Nanobody substitutions against a Shimwellia cupin domain protein

A glutamate on one strand of the target, a cupin domain protein from Shimwellia, placed a negative charge in a site rich in aromatic rings, aliphatic side chains and prolines. The binder modelled against this site was a 117-residue nanobody. All structures and binding outcomes described here were computed, and none was measured in a laboratory.

Target sequence: MKRPDYIKHWHVLEGPDNAGYPGSDEKFAISTPVARHVGLRRLGVSHIRLPPGRRTSYPYAQSSDELYIYVLEGYPQVWVNGSLHELSPGDSVGFVPGTGLCHTFLNNTAEDVRFLVVEEPPHPDNRTYFPLNPGYAATRHDRWIDHPPQFFGAHDGKPDQLKKPRR

Starting nanobody: QVQLVESGGGLVQAGDSLRLSCAASGRHFVVKQLGWFRQAPGKERERVASIDLGDEPKDYADSVKGRFTISRDNAKRTLYLQMNTLKPEDTAVYYCAALYSLFMFYWGQGTQVTVSS

Residues are numbered sequentially along each chain, without an antibody numbering scheme. In the starting model, the binder's S101 hydrogen-bonded to that glutamate, E119, and the rest of CDR3 provided much of the interface. Each mutant was made from the baseline, meaning the best design up to that point, and compared with it.

The first mutant combined H28W and F29D in CDR1. H28 had rested against the target's R36, G39 and R41, while F29 had no consistent contact. The pair came out behind in the prediction and was dropped. No reliable pose emerged, so neither the bulkier ring nor the added charge could be singled out as the cause.

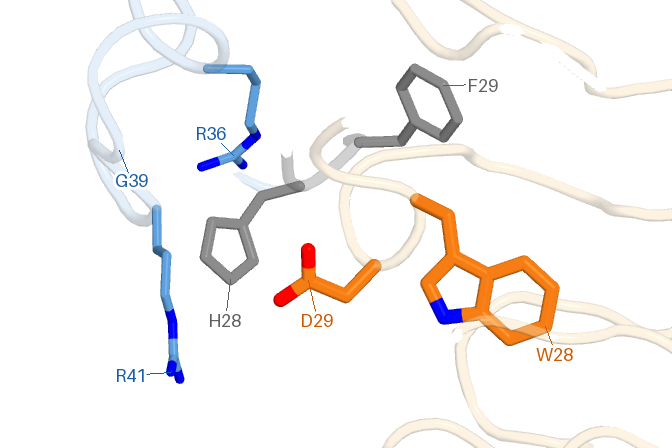
H28W and F29D laid onto the earlier pose near R36, G39 and R41, with old side chains in gray, new ones in orange and target residues in blue. Each close-up shows one of several predicted models, with close polar atoms joined by dashes; the text follows the consensus of the predictions, so the two can differ.

H28L was paired with K32R, also in CDR1. H28 had the contacts just described, and K32 had formed a salt bridge with the target's D65 and packed against P122. The result was a predicted gain, and both substitutions entered the baseline. L28 found no steady partner in this model, but R32 kept the lysine's contacts and added a salt bridge to E119. Arginine's broad guanidinium group can span neighboring carboxylates, which may explain the gain, although neither substitution was tested alone.

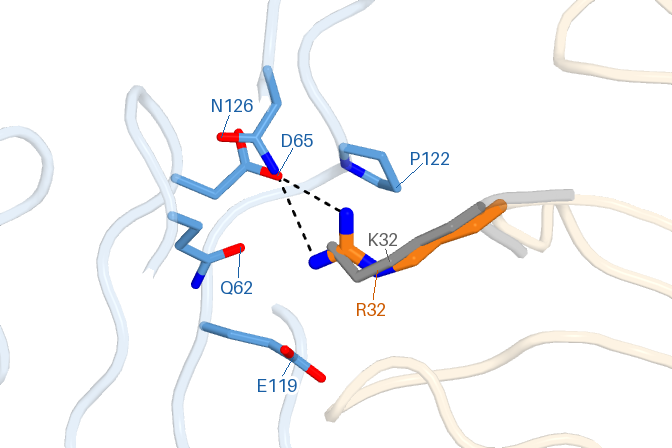
K32R beside the target's D65, E119 and P122.

L99D put an acid in CDR3, where the leucine had only grazed the target's Y136 and R140. It was computed to be unfavorable and was not kept. D99 did form a salt bridge with R140, but that may not have repaid the cost of drawing a carboxylate out of water at the interface.

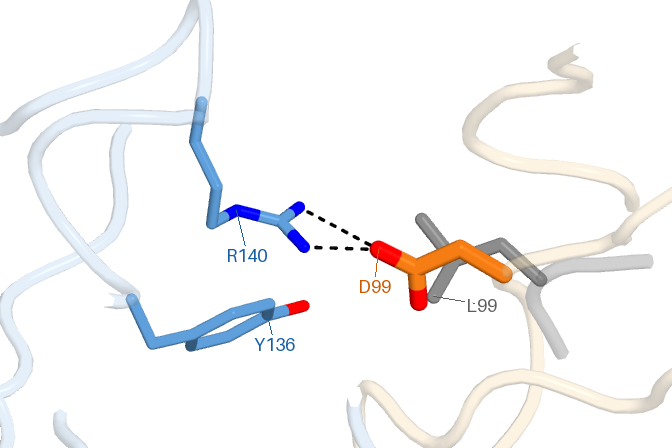
L99D near the target's Y136 and R140.

L102I and F103G changed adjacent CDR3 residues. L102 had packed against the target's I48, Y60 and L67, and F103 against Y60, Q62, T128 and F130. This mutant fell far behind in the prediction, leaving the baseline as it was. I102 retained only Y60, and G103 offered just a backbone hydrogen bond to Y136. Removing the ring probably left a cavity, and the β-branched isoleucine may have fitted poorly, but their shares of the loss could not be separated.

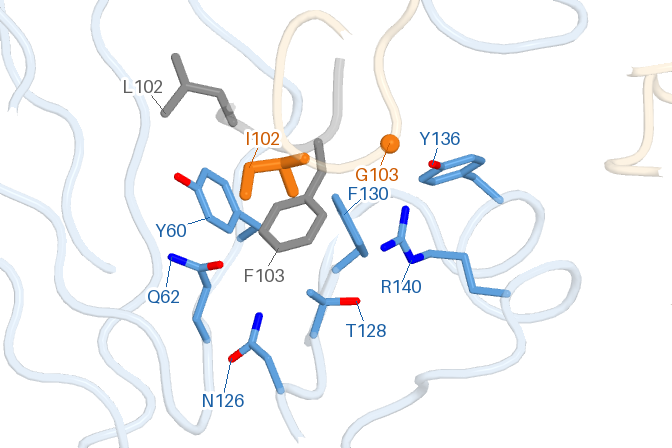
L102I and F103G among the target's Y60, Q62, T128, F130 and Y136.

R32W replaced the arginine that bridged the target's D65 and E119 and leaned on P122. A large predicted loss followed, and arginine stayed. The mutant could not be placed on the target with confidence. Unlike lysine or arginine, tryptophan brings no positive charge to the acidic patch, and its rigid bulk may also have been hard to accommodate.

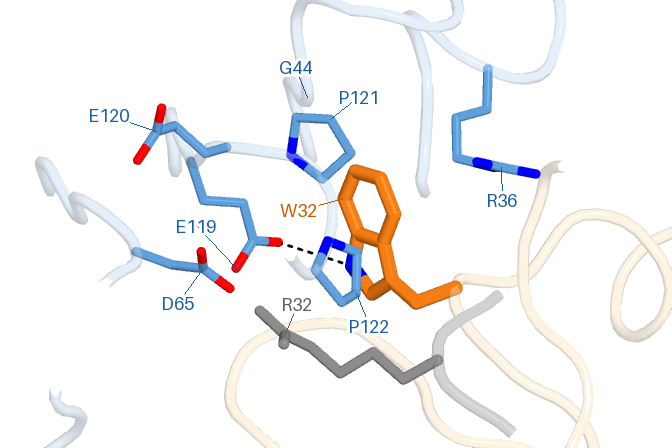
R32W near the target's D65, E119 and P122.

R27M in CDR1 came together with S101R in CDR3. R27 had lain against the target's H37 and G39, and S101 had hydrogen-bonded to E119. The combination was computed to be strongly unfavorable and was discarded. No dependable pose was found. An arginine might seem a natural partner for E119, but it is much longer than serine, and the binder's R32 already engaged that acid. Crowding was therefore plausible, though R27M could also have contributed.

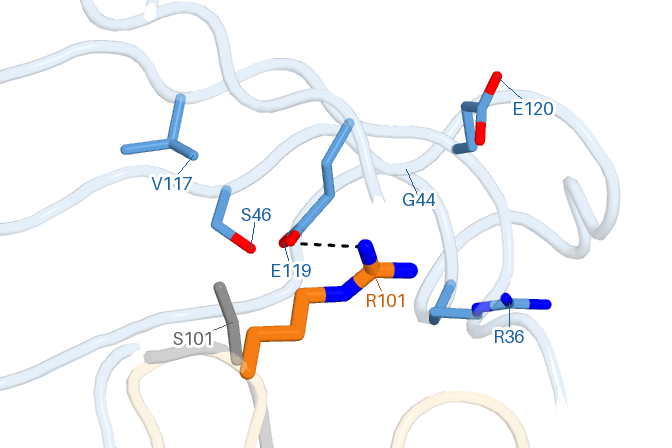
S101R near the target's S46, V117 and E119.

F103H exchanged the ring that had packed against the target's Y60, Q62, T128 and F130. It came out ahead in the prediction and joined the baseline. H103 still packed against Y60 and T128, gave up F130, and hydrogen-bonded to Q62 and R140. Backbone hydrogen bonds also appeared from H103 to the target's Y21 and from the binder's L102 to E119. The pocket was partly polar, so histidine probably suited it by keeping a flat ring while supplying nitrogens that can donate or accept hydrogen bonds.

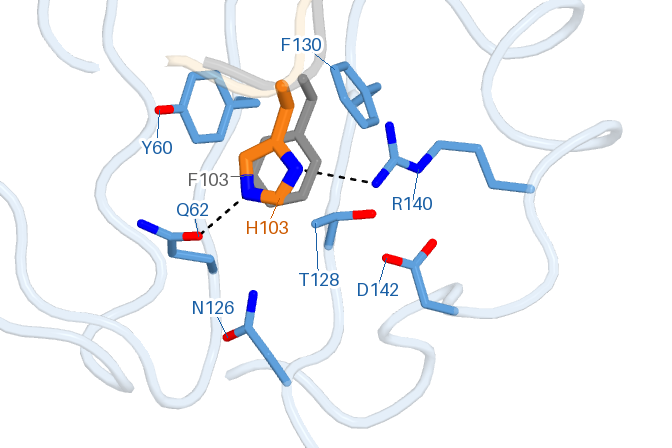
F103H among the target's Y60, Q62, T128, F130 and R140.

M104V shortened a CDR3 side chain that had touched the target's A19, G20, Y21, F28 and S57. The prediction was essentially unchanged, so methionine was retained. V104 reached the same residues, although the L102 backbone bond to E119 disappeared. A smaller nonpolar group apparently covered this surface about as well.

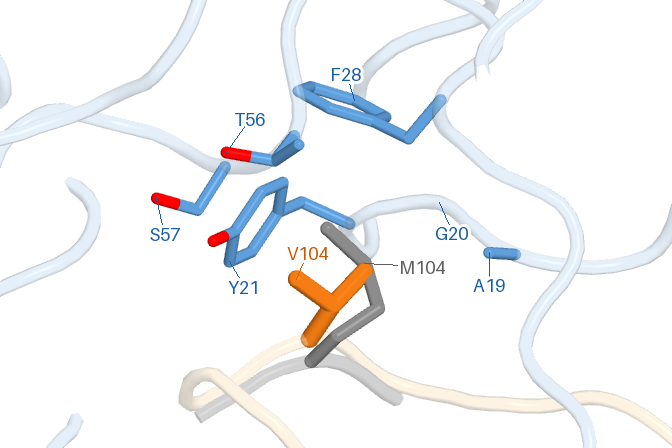
M104V against the target's A19, G20, Y21, F28 and S57.

V30Y enlarged a CDR1 residue whose backbone had hydrogen-bonded to the target's R36. The substitution brought a predicted loss and was set aside. Y30 lacked that bond and only brushed R41. Making room for the ring may have shifted the loop without providing useful packing in return.

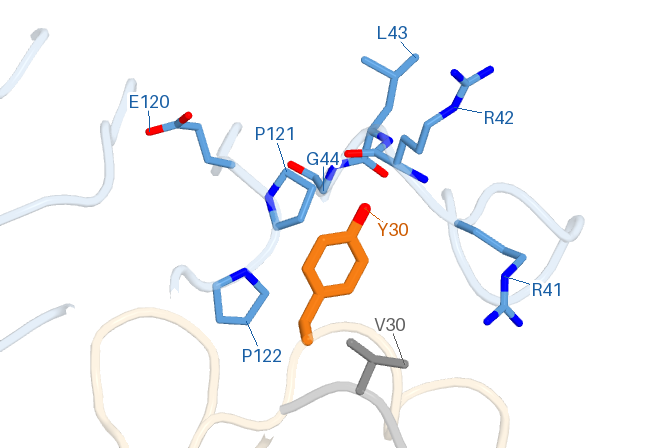
V30Y near the target's R41, G44 and P122, with the old binder laid onto the new pose.

L99A and Y106E altered both flanks of CDR3. L99 had been in slight contact with the target's Y136 and R140, and Y106 had packed against A19 and S31. The mutant came out far behind in the prediction, and neither substitution was kept. Its pose was too uncertain to read. Trading a packed ring for a charge on an uncharged patch could have been costly, as could losing any support that L99 gave the loop.

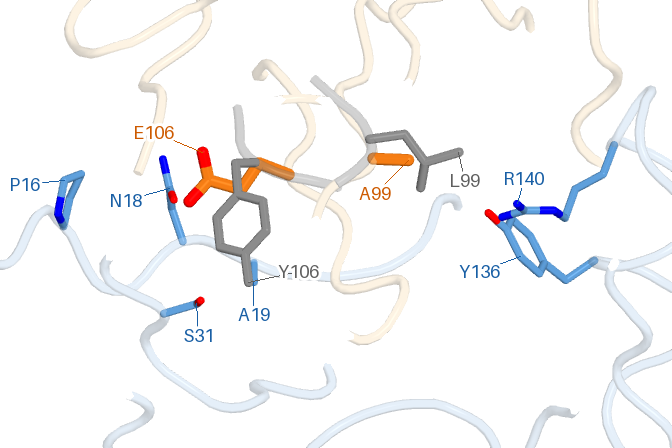
L99A and Y106E near the target's A19, S31, Y136 and R140.

F29L changed a CDR1 residue with no lasting target contact. It was computed to be about neutral, and the baseline kept phenylalanine. L29 likewise stayed clear of the target. Either hydrophobic residue seemed to serve here, which did not settle whether the earlier aspartate had been harmful.

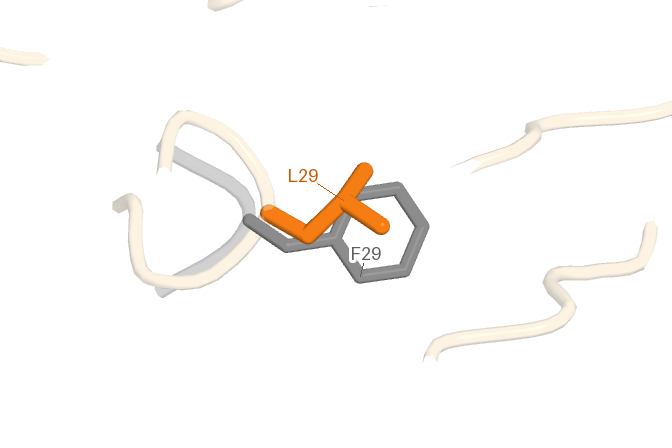
F29L, with no target residue close enough to be drawn.

D52Y, in CDR2, replaced an aspartate that had both hydrogen-bonded to and packed against the target's H141. This was computed to be favorable, and tyrosine was carried forward. Y52 packed against H141 without the hydrogen bond. A broad ring may have covered the histidine better and been easier to remove from water than a carboxylate, but the contacts alone did not explain the gain.

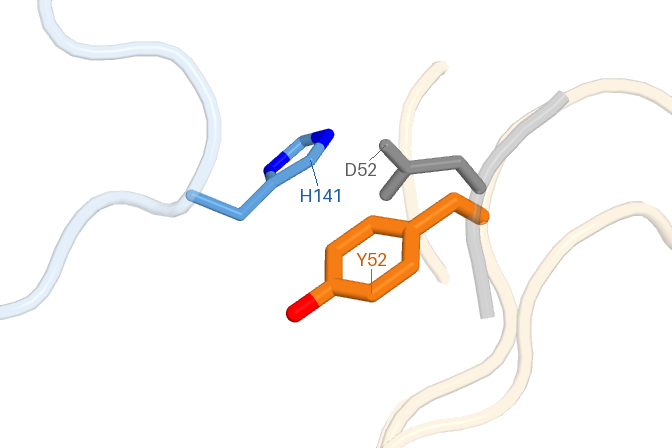
D52Y beside the target's H141.

L102S removed a leucine that had packed against the target's I48, T56 and L67, with its backbone bonded to E119. It came out behind in the prediction, so leucine remained. S102 made only a backbone hydrogen bond to R140, and the binder's H103 lost its Q62 bond and T128 packing while gaining a bond to Y60. Serine was probably too small and polar for the hydrophobic patch, allowing the loop to settle differently.

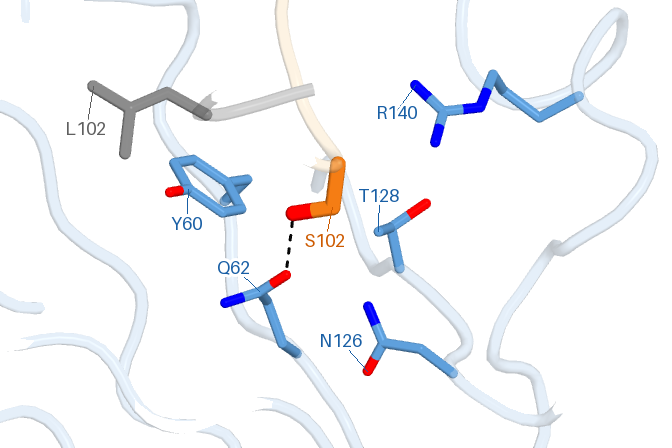
L102S near the target's Y60, Q62, T128 and R140, with the old binder laid onto the new pose.

F105L changed a CDR3 residue that had packed against the target's P22 and Y136 and shared a backbone hydrogen bond with G20. The outcome was a predicted loss, and phenylalanine was kept. L105 preserved the G20 bond and the P22 contact but no longer reached Y136, suggesting that the ring's length and flat face mattered.

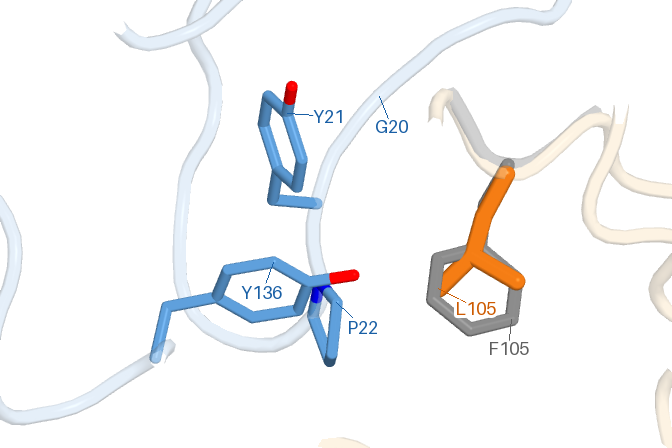
F105L beside the target's G20, P22 and Y136.

H103E was combined with F105V. H103 had packed against the target's Y60 and T128 and hydrogen-bonded to Y21, Q62 and R140, while F105 had contacted G20, P22 and Y136. The pair produced a large predicted loss and was dropped. No trustworthy pose was obtained. Removing both rings probably cost more packing than any attraction between the glutamate and R140 could replace, though neither substitution was isolated.

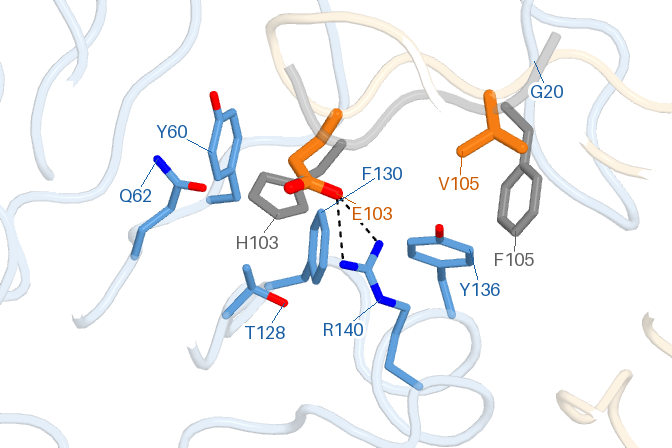
H103E and F105V near the target's Y60, Q62, Y136 and R140.

The best design overall carried H28L, K32R, D52Y and F103H. It came out far ahead of the starting nanobody in the prediction, with a confidently modelled interface.

Final nanobody: QVQLVESGGGLVQAGDSLRLSCAASGRLFVVRQLGWFRQAPGKERERVASIYLGDEPKDYADSVKGRFTISRDNAKRTLYLQMNTLKPEDTAVYYCAALYSLHMFYWGQGTQVTVSS

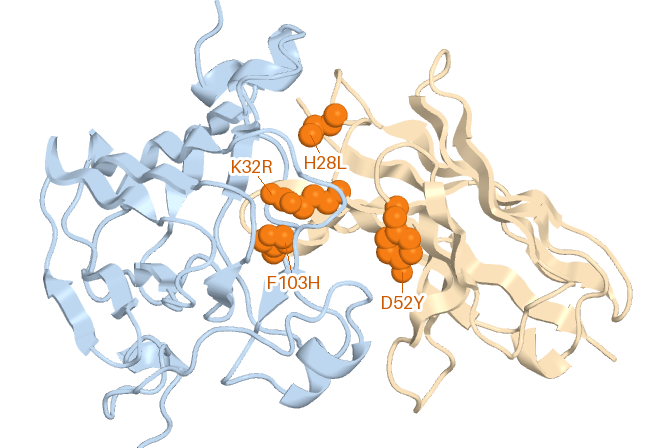
The whole final complex, with the target in pale blue, the binder in pale orange and side chains that differ from the start as orange spheres.

Against this target, the predictions favored an interface carried by CDR3 and supported by a positive charge at binder position 32, where arginine reached both D65 and E119. Within CDR3, they favored leucine at 102 for the I48 and L67 patch, a hydrogen-bonding ring at 103 for the pocket lined by Y60, Q62 and R140, and phenylalanine at 105 for P22 and Y136. Tyrosine was preferred to aspartate at binder position 52, against the target's H141. S101 and Y106 also looked worth keeping, though each was changed only alongside another residue, while positions 29 and 104 tolerated the smaller hydrophobic residues tried. The predictions disfavored large rings at 30 and 32, an acid at 99 even when it formed a salt bridge, and smaller side chains that gave up the packing at 102 or 105.